A leucine in a loop of the target, a metal-binding protein from Thermoprotei (possibly a single domain of it), lay surrounded by side chains of the starting nanobody. This loop, a nearby proline and tyrosine, and the face of a helix made up most of the site.

Target sequence: MQKWVQKMVRSARQYYKLCPYFDKKTLQCFLKLGGKCDRDGRFDTCHVFVEFLQSKYVEYKSKKRVLPMDFLDVTV

Starting nanobody (VHH) sequence: QLQLVESGGGLVQAGGSLRLSCTASGSPFMMGWFRQGPGKEREFVAYIFVGSGSTYYADSVKGRFTISRDNAKNTLYLQMNSLKSEDTAVYYCAALTLSNVRKKVWGKGTRVTVSS

Here is the predicted structure of the unmutated complex.
């Protein structure tokens, strides 16, 4: 797992008890096109959450942007 | 903006096969297929993550349908084998971009009719 991705997982845990992409009311995950979350909102070892962060890493590098040091700067 | 164009729908006999295609005009993070049968809610069929190639299927299609992607052509496929009348639906391509992961992008759909 890429170092920056590990840092973002740790950063996200400082802000969120449940995955920020988990809808507790519907039990759906935005990152799965609204598919059901199979981890009850736990994201620290979630493959889907890690896939999202890895995709952002590639995007930042391809656009030659500075990598954020805080998860709150990664969203949107 | 990301746009999705489906193709490959048609009329097929039960037990037959059909392959759907969906070409994206942008850079999706993940893509998938949904379907809406007559008088039914739109339901999940399968999705694939563009980066890893990891795939996921609805139980109703496991072993019969295969989702795949040609990265060079930015095209998503759904290979549908052993088709049943219950698979009759309008099939929709859907995708997410990294610019807004909370908003699904939909294609216009392609009709699949499975005759007995």
């Amino acid at each position: 797992m890429q170092k920056w991705v590990q840092k973002m997982v740790r950063s996200a845990r400082q802000y969120y008890k449940l995955c920020p992409y988990f809808d507790k009311k519907t039990l759906q995950c935005f990152l799965k096109l609204g598919g059901k979350c199979d981890r009850d909102g736990r994201f620290d070892t979630c493959h889907v959450f890690v896939e999202f962060l890895q995709s952002k890493y590639v995007e930042y590098k391809s656009k030659k942007r500075v990598l954020p040091m805080d998860f709150l700067d990664v969203t949107v | 903006q990301l746009q999705l164009v489906e193709s490959g729908g048609g009329l097929v006999q039960a037990g037959g096969s059909l392959r759907l295609s969906c070409t994206a005009s942008g850079s999706p993070f993940m893509m998938g297929w949904f379907r809406q049968g007559p008088g039914k809610e739109r339901e999940f069929v399968a999705y694939i993550f563009v980066g890893s190639g990891s795939t996921y299927y609805a139980d109703s299609v496991k072993g019969r349908f295969t989702i795949s992607r040609d990265n060079a052509k930015n095209t998503l496929y759904l290979q549908m084998n052993s088709l049943k009348s219950e698979d009759t639906a309008v099939y929709y391509c859907a995708a997410l971009t990294l610019s807004n992961v909370r908003k699904k992008v939909w294609g216009k759909g392609t009709r699949v009719t499975v005759s007995s």

Residues were numbered sequentially along each chain, without an antibody scheme. The leucine, target Leu33, met binder Met30, Phe34, Leu96 and Lys104, while binder Phe29, Phe49 and Leu98 lay along the helix. All structures were computed, and every statement about binding came from a predicted interface score rather than a measurement. Each step was made on, and compared with, the best design so far, and only improvements were carried forward.

## Step 1: positions 102 and 104

The mutations p.Arg102Tyr and p.Lys104Phe were together predicted to weaken binding. Tyrosine still rested against target Tyr21 and Phe30 but lacked the arginine's hydrogen bond to the Pro20 backbone. Binder Phe104 added target Phe30 and Gly34 to its Leu33 contact, which may not have compensated for that bond.

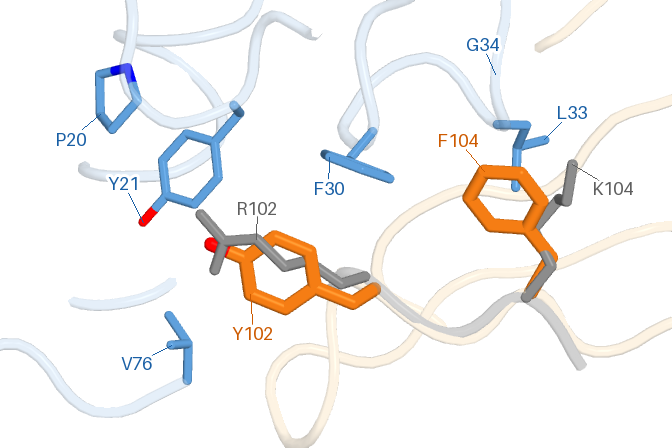
Mutations p.Arg102Tyr and p.Lys104Phe, with old side chains in gray, new ones in orange, and target residues including Pro20, Tyr21, Phe30 and Leu33 in blue. Throughout, dashed lines are the polar contacts of just the one model drawn; the text counts only contacts that most of the models share.

## Step 2: position 99

With p.Ser99Asp, predicted binding was essentially unchanged. The serine had no stable partner, whereas the aspartate sat near the like charge of target Glu59. Elsewhere, binder Tyr56 gained packing and a hydrogen bond with target His47, possibly offsetting any repulsion.

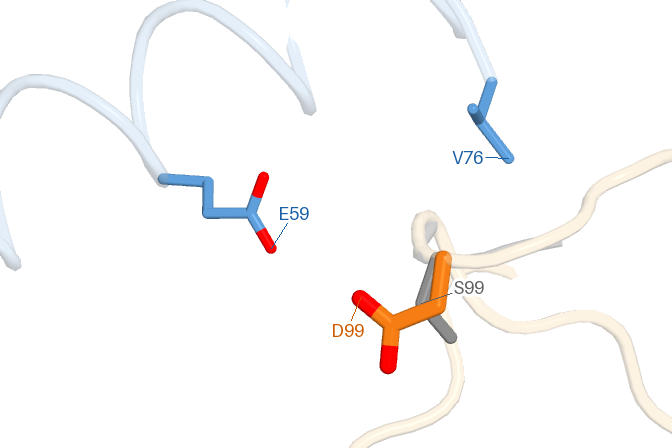
Mutation p.Ser99Asp beside target Glu59 and Val76.

## Step 3: positions 31 and 102

The variant carrying p.Met31Gln and p.Arg102Ile was far inferior by the score. It could not be placed reliably on the target, so its contacts were unknown. Binder Met31 had only grazed target Leu33, and isoleucine could not supply the arginine's side-chain bond to target Pro20, but either mutation might have been responsible.

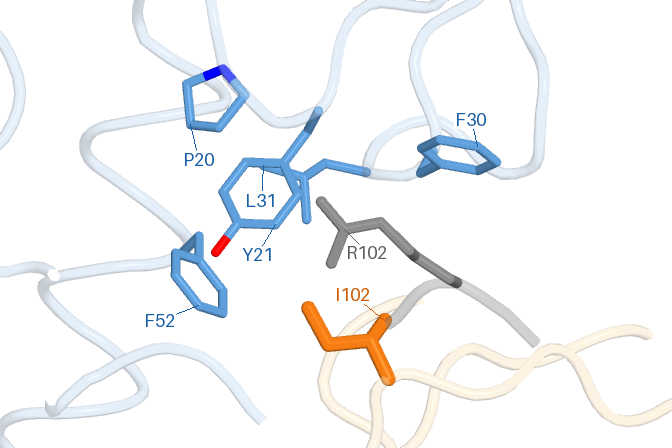
Mutation p.Arg102Ile, overlaid on the earlier pose, near target Pro20, Tyr21 and Phe30.

## Step 4: positions 49 and 104

Combining p.Phe49Leu with p.Lys104Ser left predicted binding about level. Leucine kept the contact with target Glu51 but not Val48, and serine scarcely reached target Leu33. Binder Tyr56 gained a hydrogen bond to target His47. The smaller side chains seemed tolerated, but were not adopted at this step.

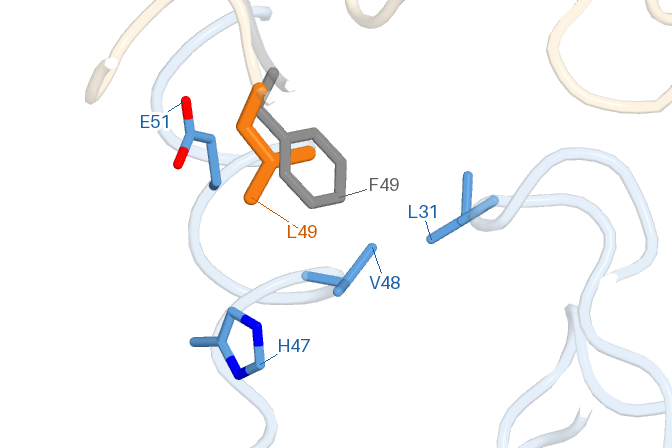
Mutation p.Phe49Leu among target Leu31, His47, Val48 and Glu51.

## Step 5: positions 52 and 101

The design with p.Ser52Tyr and p.Val101Ile was predicted to bind worse. Tyrosine exchanged the serine's hydrogen bond to target Glu51 for packing against Glu51 and Gln54. That glutamate bonded to binder Ser54 instead and lost contact with binder Phe29. Isoleucine retained the valine's partners, so the disturbance around Glu51 was a plausible, though unisolated, cause.

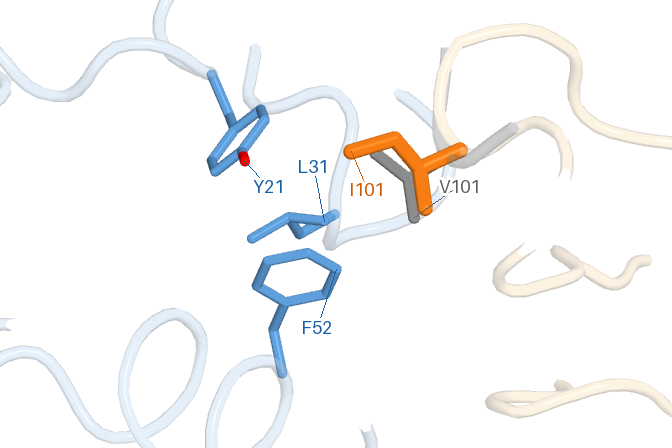
Mutation p.Val101Ile against target Tyr21, Leu31 and Phe52.

## Step 6: position 97

The mutation p.Thr97Ser made no appreciable difference to the score. Neither side chain engaged the target consistently, so the missing methyl group probably mattered little. A hydrogen bond between binder Tyr56 and target His47 appeared again, without evident benefit.

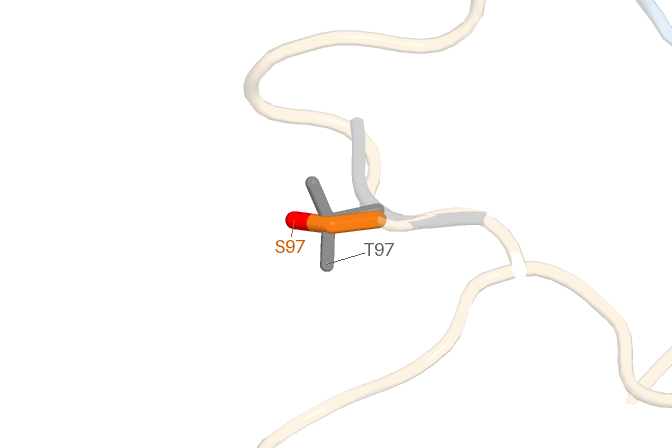
Mutation p.Thr97Ser, with no target residue near enough to be shown.

## Step 7: positions 30 and 55

Together, p.Met30Ile and p.Thr55Ala were predicted to strengthen binding, and the variant became the best design so far. Isoleucine lay against target Lys32 and Leu33, as methionine had, while position 55 had no lasting target contact in either form. A stiffer, branched side chain may have suited this loop, but the contacts did not explain the gain or assign it to either mutation.

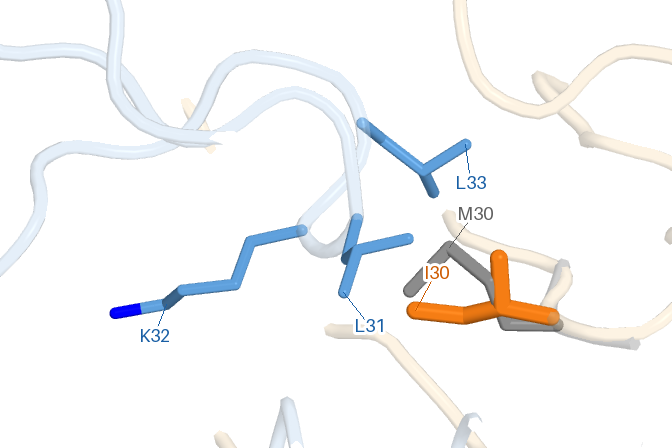
Mutation p.Met30Ile beside target Leu31, Lys32 and Leu33.

## Step 8: positions 29 and 49

Introducing p.Phe29Arg and p.Phe49Tyr was predicted to weaken binding greatly, and no dependable model of the complex emerged. Binder Phe29 had covered target Glu51, Phe52 and Ser55, and binder Phe49 had met Val48 and Glu51. Adding a charge and a hydroxyl group may have spoiled this packing along the helix.

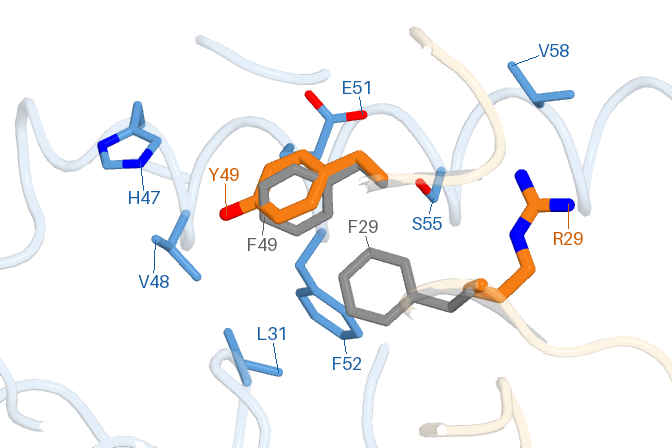
Mutations p.Phe29Arg and p.Phe49Tyr, overlaid on the earlier pose, near target Val48, Glu51, Phe52 and Ser55.

## Step 9: position 102

On its own, p.Arg102Val was far inferior by the score. Valine still touched target Phe30, but the hydrogen bond to the Pro20 backbone disappeared. Binder Val101 also lost target Tyr21 and Leu31, and binder Leu98 lost Glu59, although binder Leu96 gained Phe30. The long, hydrogen-donating arginine thus appeared to anchor its loop, consistent with the tyrosine and isoleucine variants.

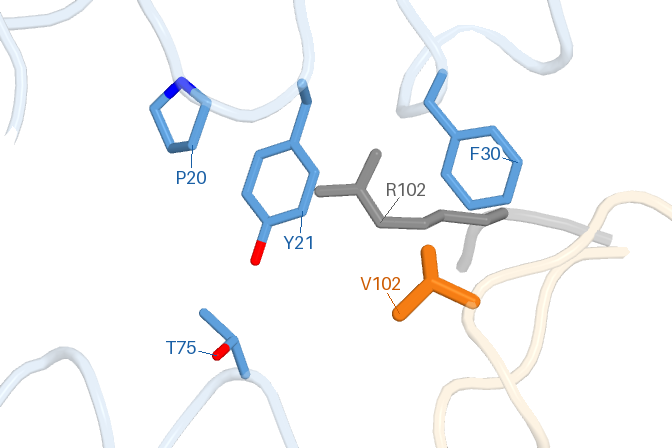
Mutation p.Arg102Val near target Pro20, Tyr21 and Phe30.

## Step 10: position 51

The p.Gly51Leu variant was predicted to bind better and became the best design so far. Glycine had only brushed target Glu51, whereas leucine reached Gln54 and Val58 farther along the helix. Covering this additional surface with a nonpolar side chain probably supplied the gain. Binder Tyr56 also formed its hydrogen bond to target His47.

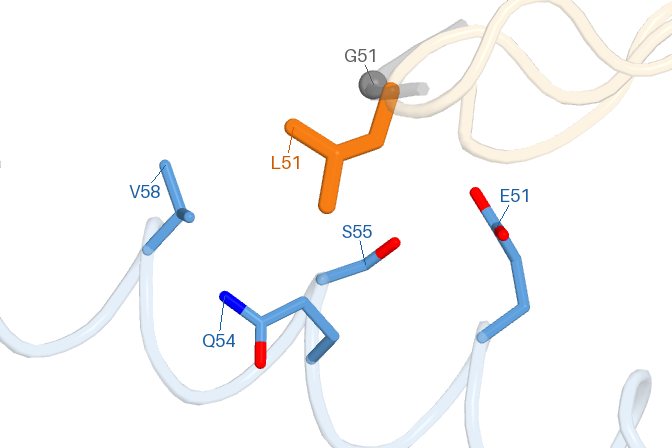
Mutation p.Gly51Leu facing target Glu51, Gln54, Ser55 and Val58.

## Step 11: positions 56 and 104

The pair p.Tyr56Gln and p.Lys104Phe was roughly neutral by the score and was not retained. Glutamine gave up the tyrosine's packing and hydrogen bond with target His47. Phenylalanine lay against target Leu33 and Gly34 but lacked the bond that lysine had by then formed to the Leu33 backbone. Neither hydrogen bond appeared essential.

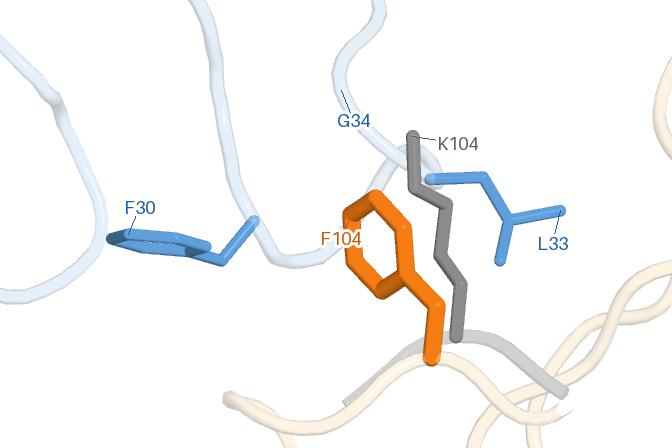
Mutation p.Lys104Phe beside target Phe30, Leu33 and Gly34.

## Step 12: positions 30 and 49

With p.Ile30Leu and p.Phe49His, the nanobody was predicted to bind much worse. Residue 30 shifted from target Lys32 to Leu31 while keeping Leu33. Histidine lost target Val48 and hydrogen-bonded to Ser55 and the Glu51 backbone. Binder Ser54 gained a bond to Glu51, but the binder Ser52 backbone lost one, and binder Phe29 left target Leu31 and Glu51. The new polar contacts apparently could not replace the original fit.

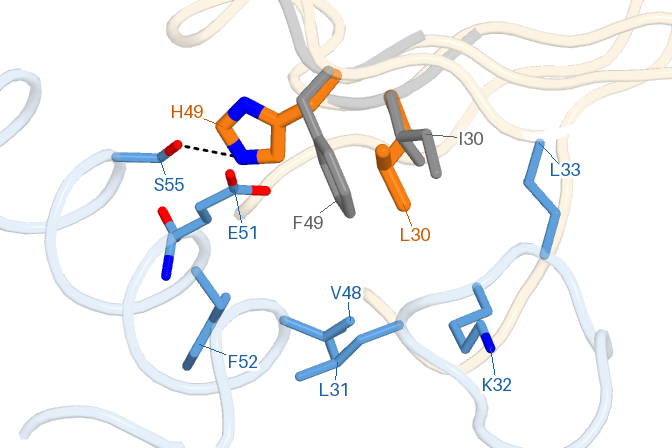
Mutations p.Phe49His and p.Ile30Leu with target Leu31, Lys32, Leu33, Val48, Glu51 and Ser55.

## Step 13: positions 32 and 49

The combination of p.Gly32Asn and p.Phe49Tyr was far inferior by the score. Asparagine settled against target Leu33, which glycine had hardly reached. Tyrosine kept target Val48 and Glu51 and bonded to the Leu31 backbone, while binder Leu51 gained target Ser55. These added contacts did not explain the decline, though burying polar groups may have been costly.

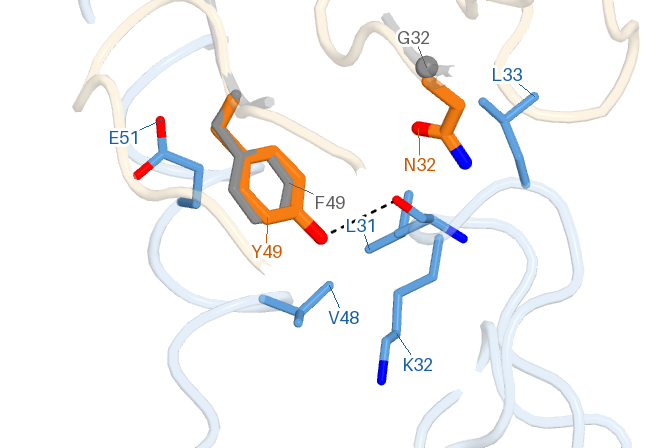
Mutations p.Phe49Tyr and p.Gly32Asn near target Leu31, Leu33, Val48 and Glu51.

## Step 14: positions 51 and 98

Jointly, p.Leu51Lys and p.Leu98Asn were predicted to weaken binding severely. Lysine lost target Gln54 and only skimmed Val58. Asparagine stayed against target Phe52 and Lys56 but replaced packing on Ser55 and Glu59 with hydrogen bonds. The helix seemed to prefer nonpolar cover despite its polar residues, although the two effects were not separated.

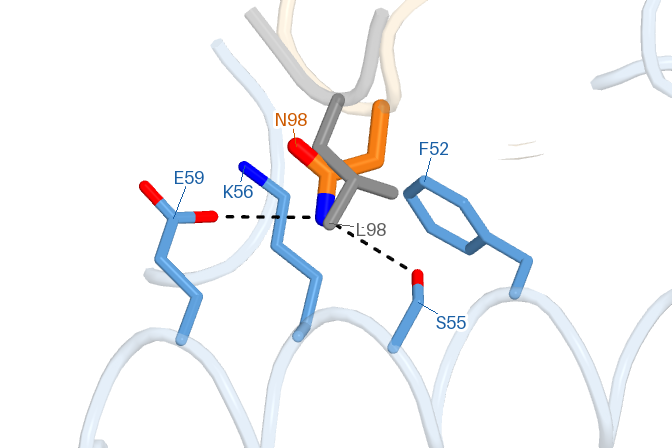
Mutation p.Leu98Asn facing target Phe52, Ser55, Lys56 and Glu59.

## Step 15: positions 32 and 96

The design bearing p.Gly32Leu and p.Leu96Ile was predicted to bind far worse. Isoleucine preserved the contacts with target Leu31 and Leu33. Binder Leu32 took up target Lys32 and Leu33, binder Ile30 lost both, and binder Tyr56 lost its bond to target His47. A side chain in place of glycine may have crowded the loop, though altered branching at 96 could also have contributed.

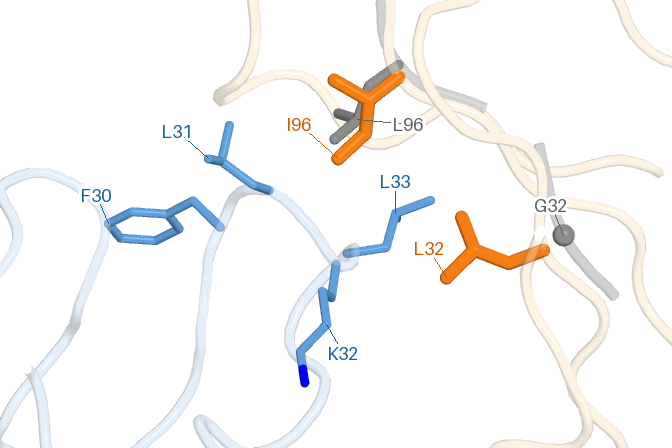
Mutations p.Leu96Ile and p.Gly32Leu along target Phe30, Leu31, Lys32 and Leu33.

## Step 16: position 49

The single mutation p.Phe49Lys was predicted to weaken binding sharply. Lysine touched target Glu51 without forming a salt bridge and no longer reached Val48. Binder Phe29 lost target Glu51 and Ser55, and binder Tyr56 lost its bond to His47. Taken with the tyrosine and histidine variants, this suggested that position 49 needed a nonpolar side chain even beside a glutamate.

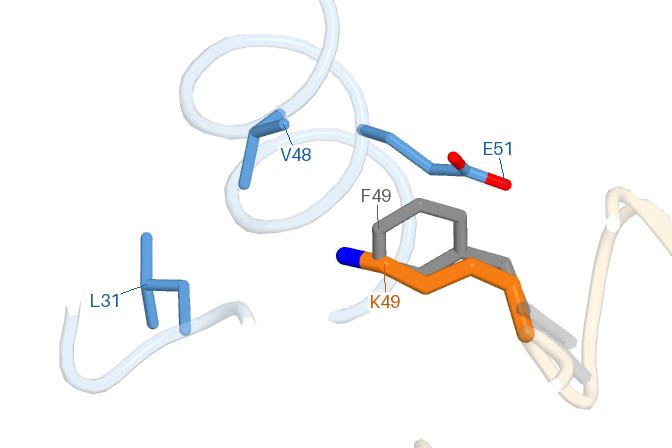
Mutation p.Phe49Lys near target Leu31, Val48 and Glu51.

## Step 17: position 98

The p.Leu98Trp variant was far inferior by the score. Tryptophan met target Phe52, Ser55, Lys56 and Glu59, just as leucine had, and the only loss was between binder Phe29 and target Glu51. The contacts explained little, but the large ring may have fitted poorly against the helix.

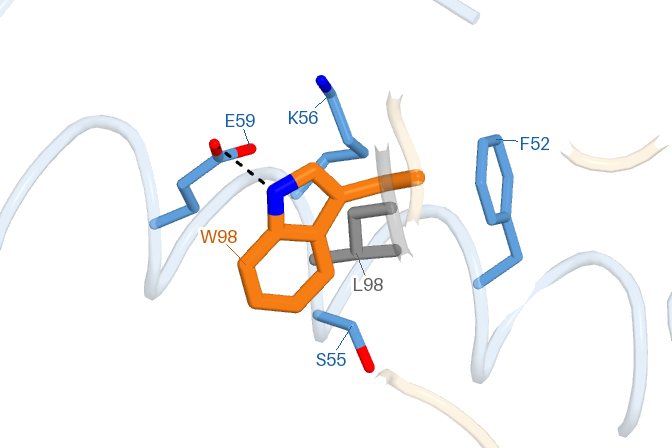
Mutation p.Leu98Trp against target Phe52, Ser55, Lys56 and Glu59.

## Step 18: positions 49 and 104

Applied to the updated nanobody, p.Phe49Leu and p.Lys104Ser were predicted to strengthen binding, and both entered the best design so far. Leucine again kept only target Glu51, and serine gave up the lysine's packing and backbone bond at target Leu33. This time binder Tyr47 took over target Val48, and the binder Leu51 backbone bonded to Glu51. Binder Phe29, Ile30 and Tyr56 lost interactions with target Ser55, Lys32 and His47, respectively. Since the same pair had been neutral in step 4, its benefit apparently depended on the mutations adopted in between.

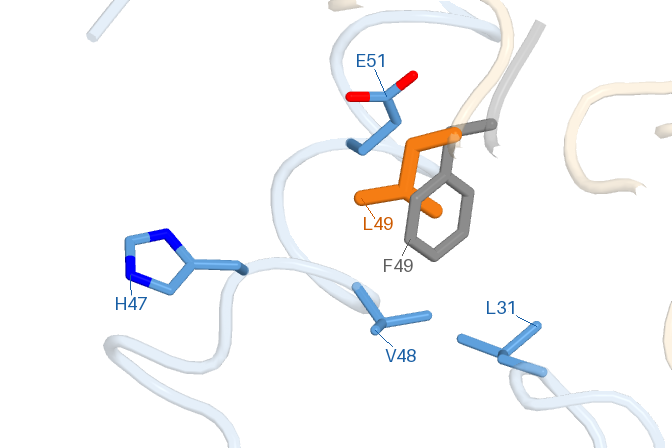
Mutation p.Phe49Leu with target Leu31, His47, Val48 and Glu51.

## Step 19: positions 51 and 94

With p.Leu51Val and p.Ala94Val, the design was predicted to bind worse and was set aside. Binder Val51 kept the backbone bond to target Glu51 but touched Ser55 instead of packing against Glu51, Gln54 and Val58. Binder Val94 met target Leu33 more fully than alanine had. The shorter reach at 51 was a likely cause, though crowding at 94 was not excluded.

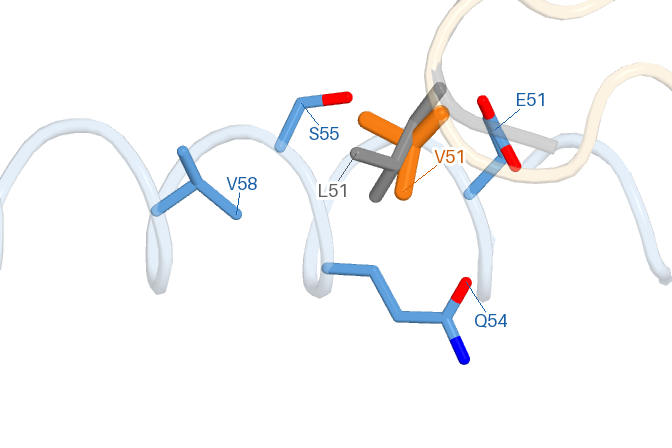
Mutation p.Leu51Val beside target Glu51, Gln54, Ser55 and Val58.

## The final design and the preferences of the site

The best design overall came from step 18 and carried p.Met30Ile, p.Phe49Leu, p.Gly51Leu, p.Thr55Ala and p.Lys104Ser. It was predicted to bind far better than the starting nanobody, and its interface was modelled with confidence.

Final sequence: QLQLVESGGGLVQAGGSLRLSCTASGSPFIMGWFRQGPGKEREFVAYILVLSGSAYYADSVKGRFTISRDNAKNTLYLQMNSLKSEDTAVYYCAALTLSNVRKSVWGKGTRVTVSS

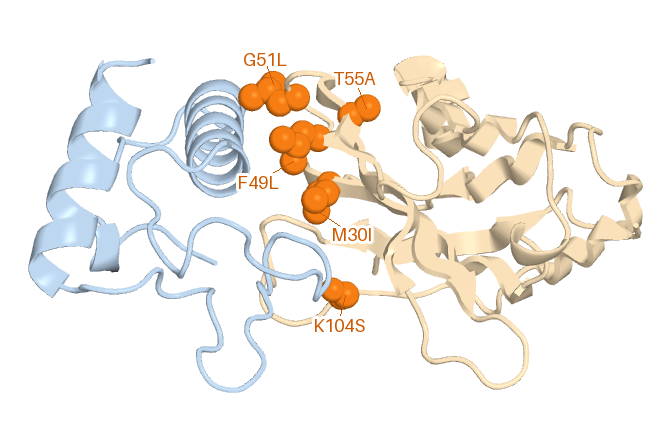
The final complex, with the target in pale blue, the binder in pale orange and the side chains that differ from the start as orange spheres.

Along the target helix, the predictions favored nonpolar side chains of fitting size. Binder Phe29 covered target Leu31, Glu51 and Phe52, binder Leu98 spanned Phe52, Ser55, Lys56 and Glu59, and binder Leu51 reached Gln54 and Val58. Position 49 accepted phenylalanine or leucine, with binder Tyr47 covering target Val48 in the final design. Around the target loops, binder Ile30, Phe34 and Leu96 enclosed Leu33, and binder Val101 met Tyr21, Leu31, Phe52 and Val76. The favored polar contacts ran from binder Arg102 to the target Pro20 backbone, and from binder Ser52 and the Leu51 backbone to target Glu51. Binder positions 55, 56, 97, 99 and 104 appeared tolerant of the changes tried.

The clearest things to avoid, each shown by a single mutation, were lysine at binder position 49, tryptophan at 98 and valine at 102. Paired mutations argued less directly against other replacements of Arg102, polar side chains at 29, 49, 51 or 98, a shorter residue at 51, tyrosine at 52 and enlargement of Gly32. Overall, the predictions favored extending nonpolar cover of the helix while keeping the arginine anchor, and did not reward polar side chains that traded this cover for extra hydrogen bonds.